# Side-chain chemistry at a minibinder interface with a probable nicotinate-nucleotide adenylyltransferase

A protein surface that mixes carboxylates, a few arginines and small hydrophobic patches poses a difficult chemical problem: a partner must cover the nonpolar groups while compensating each charged group it removes from water. The site studied here, on a probable nicotinate-nucleotide adenylyltransferase from the PVC group of bacteria, was such a surface. The binder was a three-helix design of 74 residues.

Target sequence: MDEQAPVSRVGLFGGSFDPVHNGHLIIAQDAVEKLELDQVIFIPASIPPHKTHLQQASAEHRLKMLTLAVKNDLRFSVSDIEIRRGGISYSVDTVNRLVDELPEAELFFIVGSDTLVDLHNWYRIDEIMSCCEIASFLRPGEDDFTAIEQKVGLAEPLRQRVLANTFESHMVDISSSEIRMRVAEGLGIRYLVPAEVEMYIFEHGLYQG

Starting binder sequence: MELTSIEERRERRRRRRRRGATSAEEKRDYVERRLEFLLDLVELYLERNDDGVLTEEQREVVARQLERILKLAQ

The two are predicted to dock like this:
């Protein structure tokens, strides 16, 4: 009976990734270690939420940058499931399909603290949680867990379940919006993103303003 | 903690899983946890609903998850 594989543990990391940066990779690695994940699947959104500037990269560009960022790490992969679907990307649709595609995997949806306090507003969050665990990662500068705990608006027992899967991550303050601003102003982004992502951004003239 | 390689950590995790449970035991535990959550979800739905019954949408969620759990348990 030694040919049966154990239940795999798979992280799902959604976002705009506009662009992907080293802060994202650090969170993914923290998730692998804290949750003992076998892999993390990065899932770029089709349409980024709120179009706040003219420099957004296309879904195709964001997918390629993600692929470059993770290509040499066997723990990480990229799924284009939301991009292929198009339109508004509801997480409930994504997790339902991934449960069916990976029926013997325990799925963990990876979120940050700003998302944690907004989970009760997610479309069909109860159904999402029936498909996967939600694991949240707090930035150390926002480590007032008591204050965050009070802001989580999910009903019990959903609330307690999410809080039990809340972890501290590294103190890293890298954001895609800062990277986009630095490129627009002619400032460097080296060491904020993987080298191949930096090269891709400049070769394709992304975020120039 | 900088001395532990990624591959060493993955190997230790695999050894712990194998030592602690067989793959069949891990699957049984996973199925049981999903059933337990589904029960909690049904109880939450019934508690929230004014008439004490599941809505059509809630029934569809529960049925879909139960079908998935049964497939996992084959």
């Amino acid at each position: 009976m030694d040919e049966q594989a154990p239940v795999s543990r798979v992280g799902l990391f959604g976002g705009s990734f506009d662009p992907v940066h080293n802060g994202h990779l650090i969170i993914a690695q923290d998730a692998v270690e804290k949750l003992e994940l076998d892999q993390v699947i990065f899932i770029p959104a089709s349409i980024p939420p709120h179009k706040t500037h003219l420099q957004q990269a296309s879904a195709e560009h964001r997918l390629k940058m993600l692929t470059l960022a993770v290509k040499n790490d066997l723990r990480f992969s990229v799924s284009d499931i939301e991009i292929r679907r198009g339109g508004i990307s509801y997480s409930v649709d994504t997790v339902n399909r991934l449960v069916d595609e990976l029926p013997e995997a325990e799925l963990f949806f990876i979120v940050g603290s700003d998302t944690l306090v907004d989970l009760h507003n997610w479309y069909r969050i109860d159904e999402i949680m029936s498909c996967c665990e939600i694991a949240s990662f707090l930035r150390p500068g926002e480590d007032d867990f008591t204050a965050i705990e009070q802001k989580v608006g999910l009903a019990e027992p959903l609330r307690q379940r999410v809080l039990a899967n809340t972890f501290e991550s590294h103190m890293v303050d890298i954001s895609s919006s800062e990277i986009r601003m630095r490129v627009a102003e002619g400032l460097g982004i080296r060491y904020l993103v993987p080298a191949e992502v930096e090269m891709y951004i400049f070769e394709h003239g992304l975020y120039q303003g | 903690m900088e001395l532990t390689s990624i591959e060493e950590r993955r190997e230790r995790r695999r050894r712990r899983r194998r030592r602690g449970a067989t793959s069949a035991e891990e699957k049984r535990d996973y199925v049981e946890r999903r059933l337990e959550f589904l029960l909690d979800l049904v109880e939450l739905y019934l508690e929230r609903n004014d008439d004490g019954v599941l809505t059509e949408e809630q029934r569809e969620v529960v049925a879909r998850q139960l079908e998935r759990i049964l497939k996992l348990a084959q």

All structures were computed, and every outcome was a prediction drawn from the modelled interface, not a measurement. Each mutant was made from, and compared with, the best design up to that point, called the parent sequence.

## The binding faces of helices 2 and 3

The double mutant L44F/R68K ranked far worse than the parent sequence. On binder helix 2, L44 had rested against target L158, and the larger phenylalanine reached D126 and A155 as well. On helix 3, R68 had hydrogen-bonded to the side chain and backbone of target N96, packed against V99 and formed a salt bridge with D100. Lysine, which lacks arginine's broad array of hydrogen-bond donors, kept only the salt bridge. The binder also shifted, and either substitution could have caused the loss.

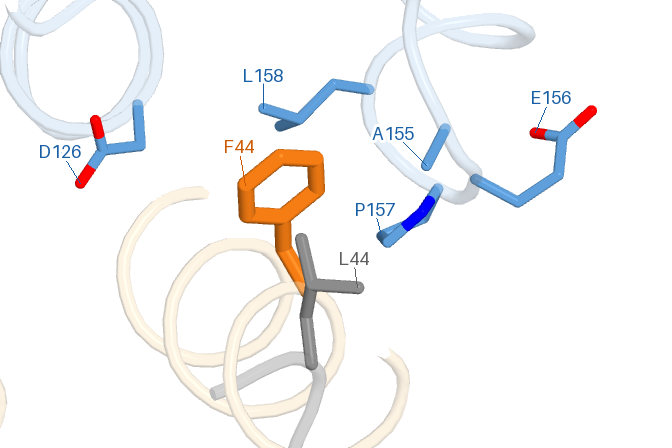
Binder L44F near target D126 and A155 to L158, with the old side chain in gray, the new one in orange and target residues in blue. Here and below, any dashes link polar atoms that lie close in one sampled model; the description keeps to bonds found in a majority of the models.

Y30R, in helix 2, gave a predicted loss. The tyrosine had lain against target V7, A105 and E106 and hydrogen-bonded to the A105 backbone. Arginine bonded to the backbones of E104 and A105, but retained packing only with E106, and binder L72 lost its contact with target E104. A long, charged side chain may have suited this partly nonpolar spot poorly, despite the nearby glutamates.

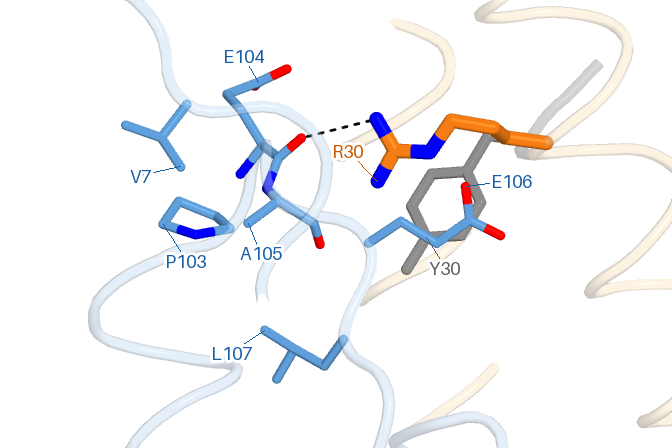
Binder Y30R beside target V7 and P103 to L107.

With R48M, the design ranked far worse. R48, near the end of helix 2, had only grazed target A155, and methionine found no lasting partner. The substitution removed a positive charge, but the direct contacts did not explain so large an effect.

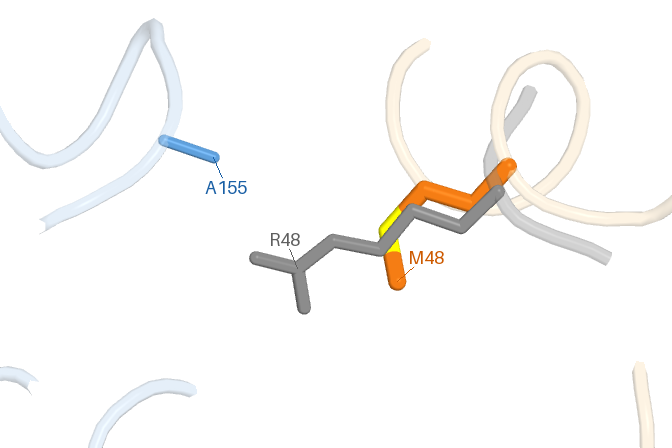
Binder R48M with target A155.

Combining R34V and Q65I produced a large predicted loss. Both positions had faced target S130: R34 in helix 2 brushed it, while Q65 in helix 3 packed against it and made a hydrogen bond. The mutant could not be placed reliably on the target, so its contacts were unknown. Two β-branched residues, which are less favorable in helices, may have disturbed the fold, although their effects were not separated.

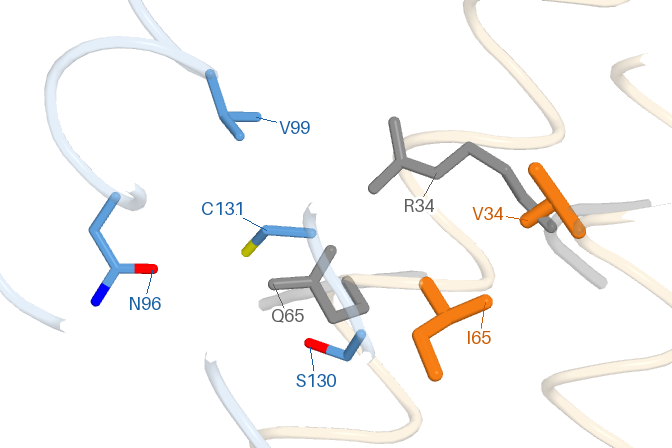
Binder Q65I and R34V with target N96, V99, S130 and C131.

F37K ranked better and was carried forward in the parent sequence. In the middle of helix 2, phenylalanine had contacted target M129, S130, L158 and R161. Lysine lay along S130, E133 and R161 and formed a salt bridge with E133, which plausibly outweighed its proximity to the positive charge of R161. The binder also moved, bringing its R34 onto target C131 and its L41 onto target D126 and S130. In exchange, binder Y45 left target D126, and binder Q65 lost its hydrogen bond to target S130. The gain may therefore have reflected the new placement as well as the ion pair.

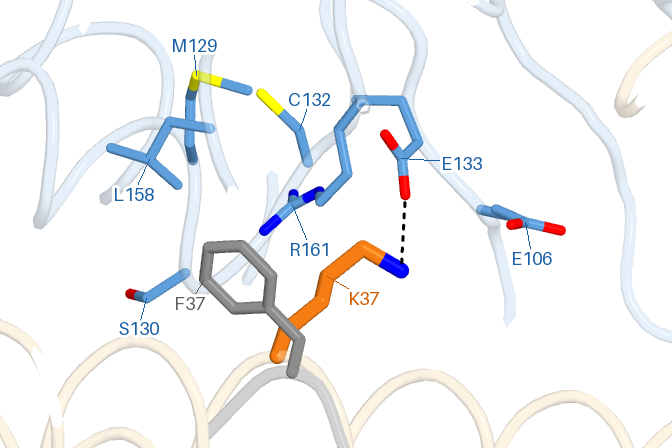
Binder F37K among target E106, M129, S130, C132, E133, L158 and R161.

## Helix 1 and the length of helix 2

I6Q together with R13H left the ranking essentially unchanged, and neither was kept. In the new parent sequence, I6 had only skimmed target A164 and N165, and R13 had no persistent partner. Neither replacement made a steady contact, consistent with a peripheral role for these helix 1 positions.

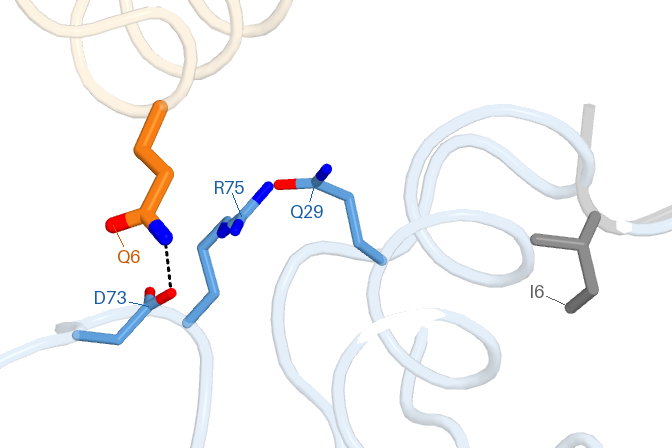
Binder I6Q, with the old binder superimposed on the new pose, shown with target Q29, D73 and R75.

The K37R/R48Q mutant ranked about level with the parent sequence, which was retained. Arginine at binder position 37 preserved the lysine's contacts and added a salt bridge to target E106. Binder R48 had by now formed a salt bridge with target D126, and glutamine replaced this with a hydrogen bond. Both substitutions may have been tolerated, or a gain at one position may have offset a loss at the other.

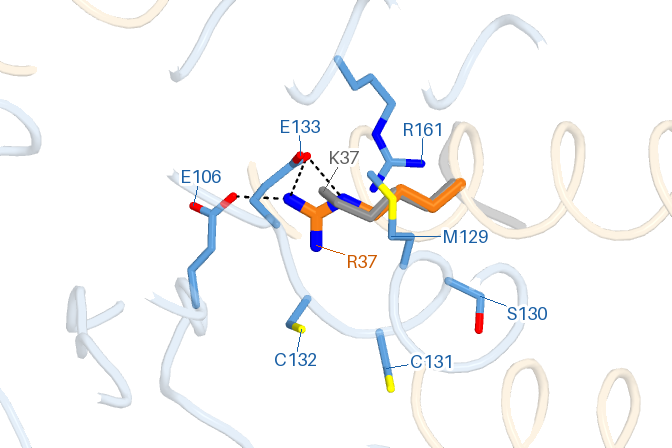
Binder K37R with target E106, M129 to E133, and R161.

Y30A brought neither a clear predicted gain nor a loss, and was not adopted. Alanine gave up the ring's packing against target V7, A105 and E106 and the bond to the A105 backbone, leaving a marginal contact with E104. As the binder shifted, its R17 paired with target E36 and its R34 bonded to the backbone of target P103, while its K27 lost a salt bridge to target E104. The new contacts may have compensated for the old. Because the ring proved dispensable here, its removal alone was an unlikely explanation for Y30R, although that mutant had a different parent sequence.

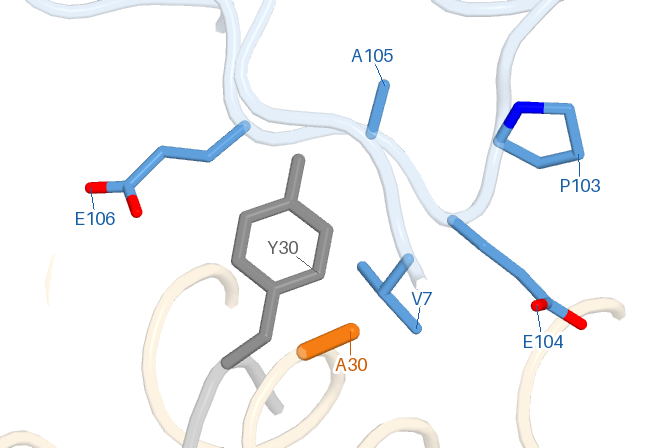
Binder Y30A beside target V7 and P103 to E106.

## Helix 3 and the amino terminus

R68I ranked worse. Isoleucine maintained the packing against target V99, but could supply neither the hydrogen bonds to N96 nor the salt bridge to D100. As a single substitution, it suggested that the polar head of binder R68 contributed something that hydrophobic contact could not replace.

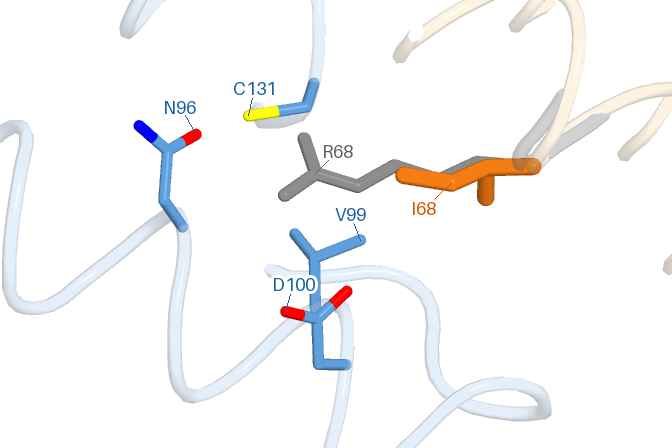
Binder R68I facing target N96, V99, D100 and C131.

A large predicted loss followed from L3W with R68E. Binder L3, in the amino-terminal loop, had rested on target F145, and binder R68 had engaged target N96, V99 and D100. No dependable arrangement emerged for the mutant complex. Repulsion between the new glutamate and target D100 was a reasonable explanation, but the bulky tryptophan could also have contributed.

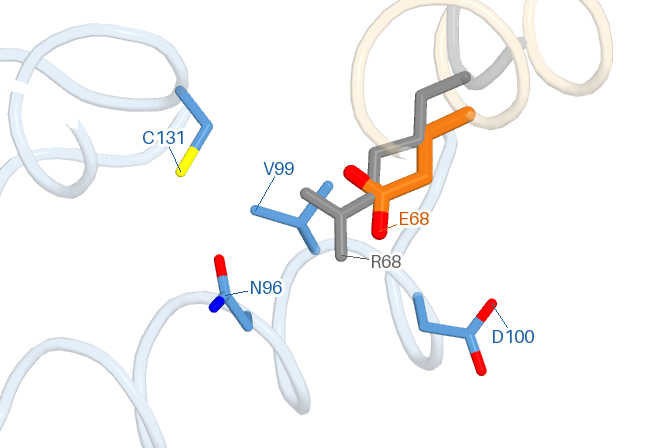
Binder R68E with target N96, V99, D100 and C131.

The M1Q mutant ranked far worse. Neither methionine nor glutamine at the binder's first position held a stable contact with the target, and elsewhere binder S23 merely ceased to pack against target Q4. These small differences did not account for the result.

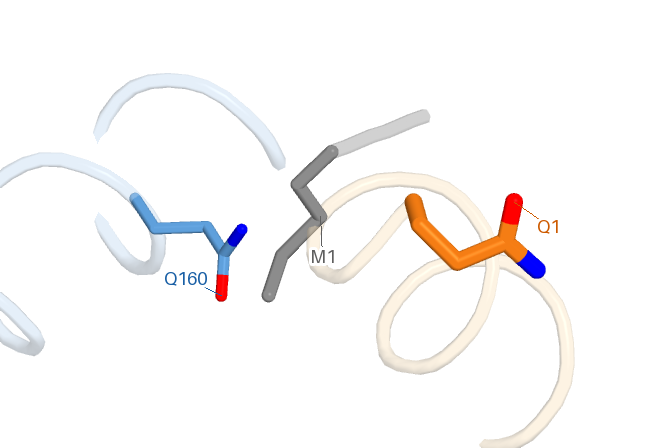
Binder M1Q with target Q160.

## Polar and nonpolar contacts along the paired helices

K27R combined with D40Y gave a predicted loss. Arginine at binder position 27 preserved the lysine's hydrogen bond to target Q4 and salt bridge to E104, adding packing against Q4 and V7 and a bond to the A5 backbone. Further along helix 2, D40 had touched target P157 and paired with R161. Tyrosine covered P157 and L158 and bonded to the E156 backbone, but forfeited the ion pair. Losing a counter-charge for target R161, which lay close to binder K37, may have outweighed the added contacts, though neither substitution was tested alone.

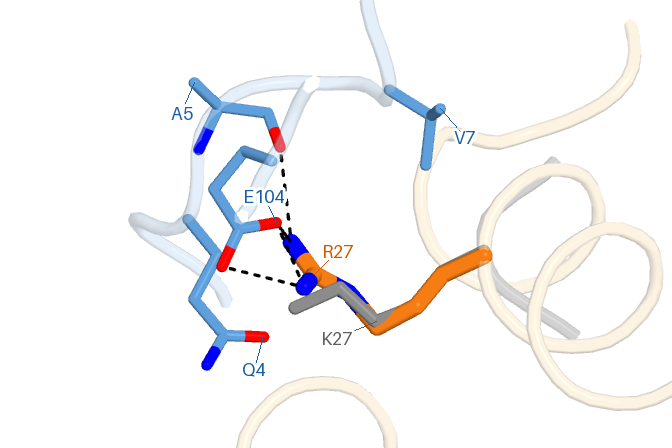
Binder K27R with target Q4, A5, V7 and E104.

The pair R33H and L72M ranked worse than the parent sequence. R33 in helix 2 had formed a salt bridge with target E106 while lying near the like charge of target R9. The shorter, mostly neutral histidine instead hydrogen-bonded to target E133. In helix 3, methionine packed against target E104 as leucine had. The lost salt bridge was thus the more evident chemical change, but its effect was not isolated.

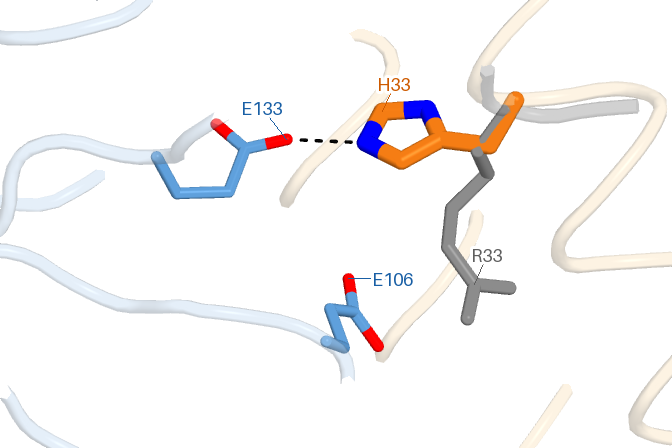
Binder R33H with target E106 and E133.

Introducing R10Q and Q65F led to a predicted loss. Binder position 10, in helix 1, traded glancing contacts with target K34 and E36 for equally faint ones with A164 and F167. Binder Q65 had only brushed target N96, S130 and C131, whereas phenylalanine packed against E127, S130 and C131. Binder R34 meanwhile lost its contact with target C131, so the ring may have competed for surface that was already occupied. A contribution from R10Q could not be excluded.

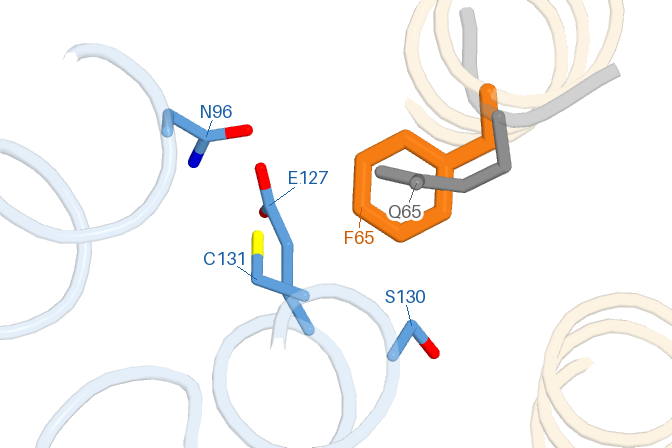
Binder Q65F among target N96, E127, S130 and C131.

L3S with R68N also ranked worse. Serine gave up the leucine's contact with target F145. Asparagine, although polar, touched only target V99 and was apparently too short to reproduce the arginine's bonds to N96; being neutral, it could not form the salt bridge to D100. This resembled R68I, although either substitution may have mattered here.

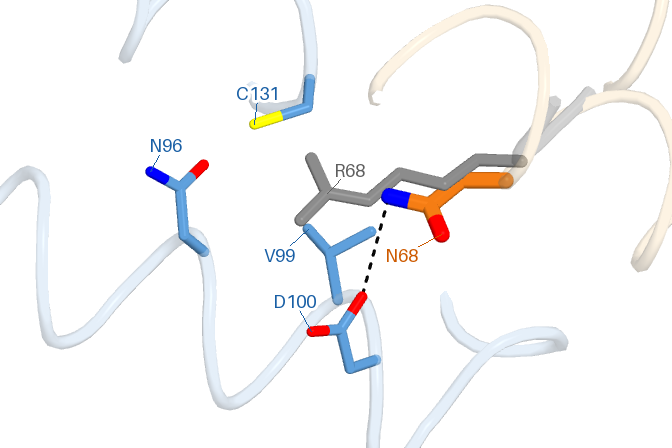
Binder R68N facing target N96, V99, D100 and C131.

L44V with D51G yielded a predicted gain, and both were kept. Valine preserved the leucine's contact with target L158, while binder position 51, in the loop after helix 2, had no steady target contact before or after. Elsewhere, binder E43 settled against target P157 and binder E26 bonded to the backbone of target V7. Binder K37 gained contact with target C132 and no longer lay against the like-charged R161. A smaller side chain may have let helix 2 seat more favorably, or glycine may have relaxed the loop; the mutant did not distinguish between these possibilities.

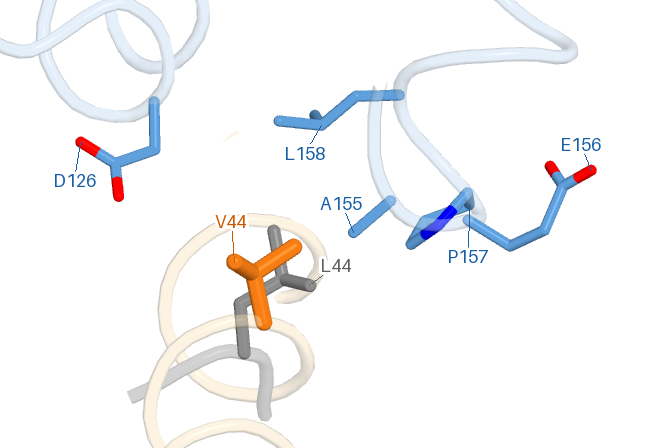
Binder L44V near target D126 and A155 to L158.

## The interface as a whole

The best design carried F37K, L44V and D51G. It ranked far better than the starting design, and its interface was predicted with confidence.

Final binder sequence: MELTSIEERRERRRRRRRRGATSAEEKRDYVERRLEKLLDLVEVYLERNDGGVLTEEQREVVARQLERILKLAQ

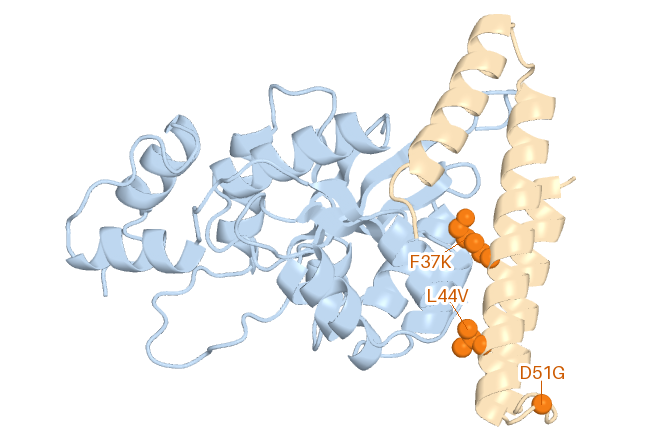
The whole final complex, with the target in pale blue, the binder in pale orange and side chains that differ from the start as orange spheres.

The predictions favored a binder whose helices 2 and 3 matched the target's charges. The clearest evidence was for arginine at binder position 68, engaging target N96, V99 and D100, and for a positive side chain at position 37, where lysine ultimately bridged target E106 and E133 and arginine appeared to be tolerated. Binder K27, R33, R48 and R64 paired with target E104, E106, D126 and E127, respectively, while binder D40 and E57 answered target R161 and R124. Several of these pairs rested on the modelled structure alone.

Between the charges, the predictions favored modest hydrophobic contacts, with binder L41 against target D126 and S130 and a compact binder V44, accompanied by glycine in the following loop, against target L158. Binder position 30 accepted tyrosine or alanine but fared worse with arginine. The rankings argued against replacing binder R68, against methionine at position 48 and, for unexplained reasons, against glutamine at position 1. They also suggested avoiding aromatic rings at binder positions 40, 44 and 65: each, tested only alongside a second substitution, added packing in a design that nevertheless ranked worse.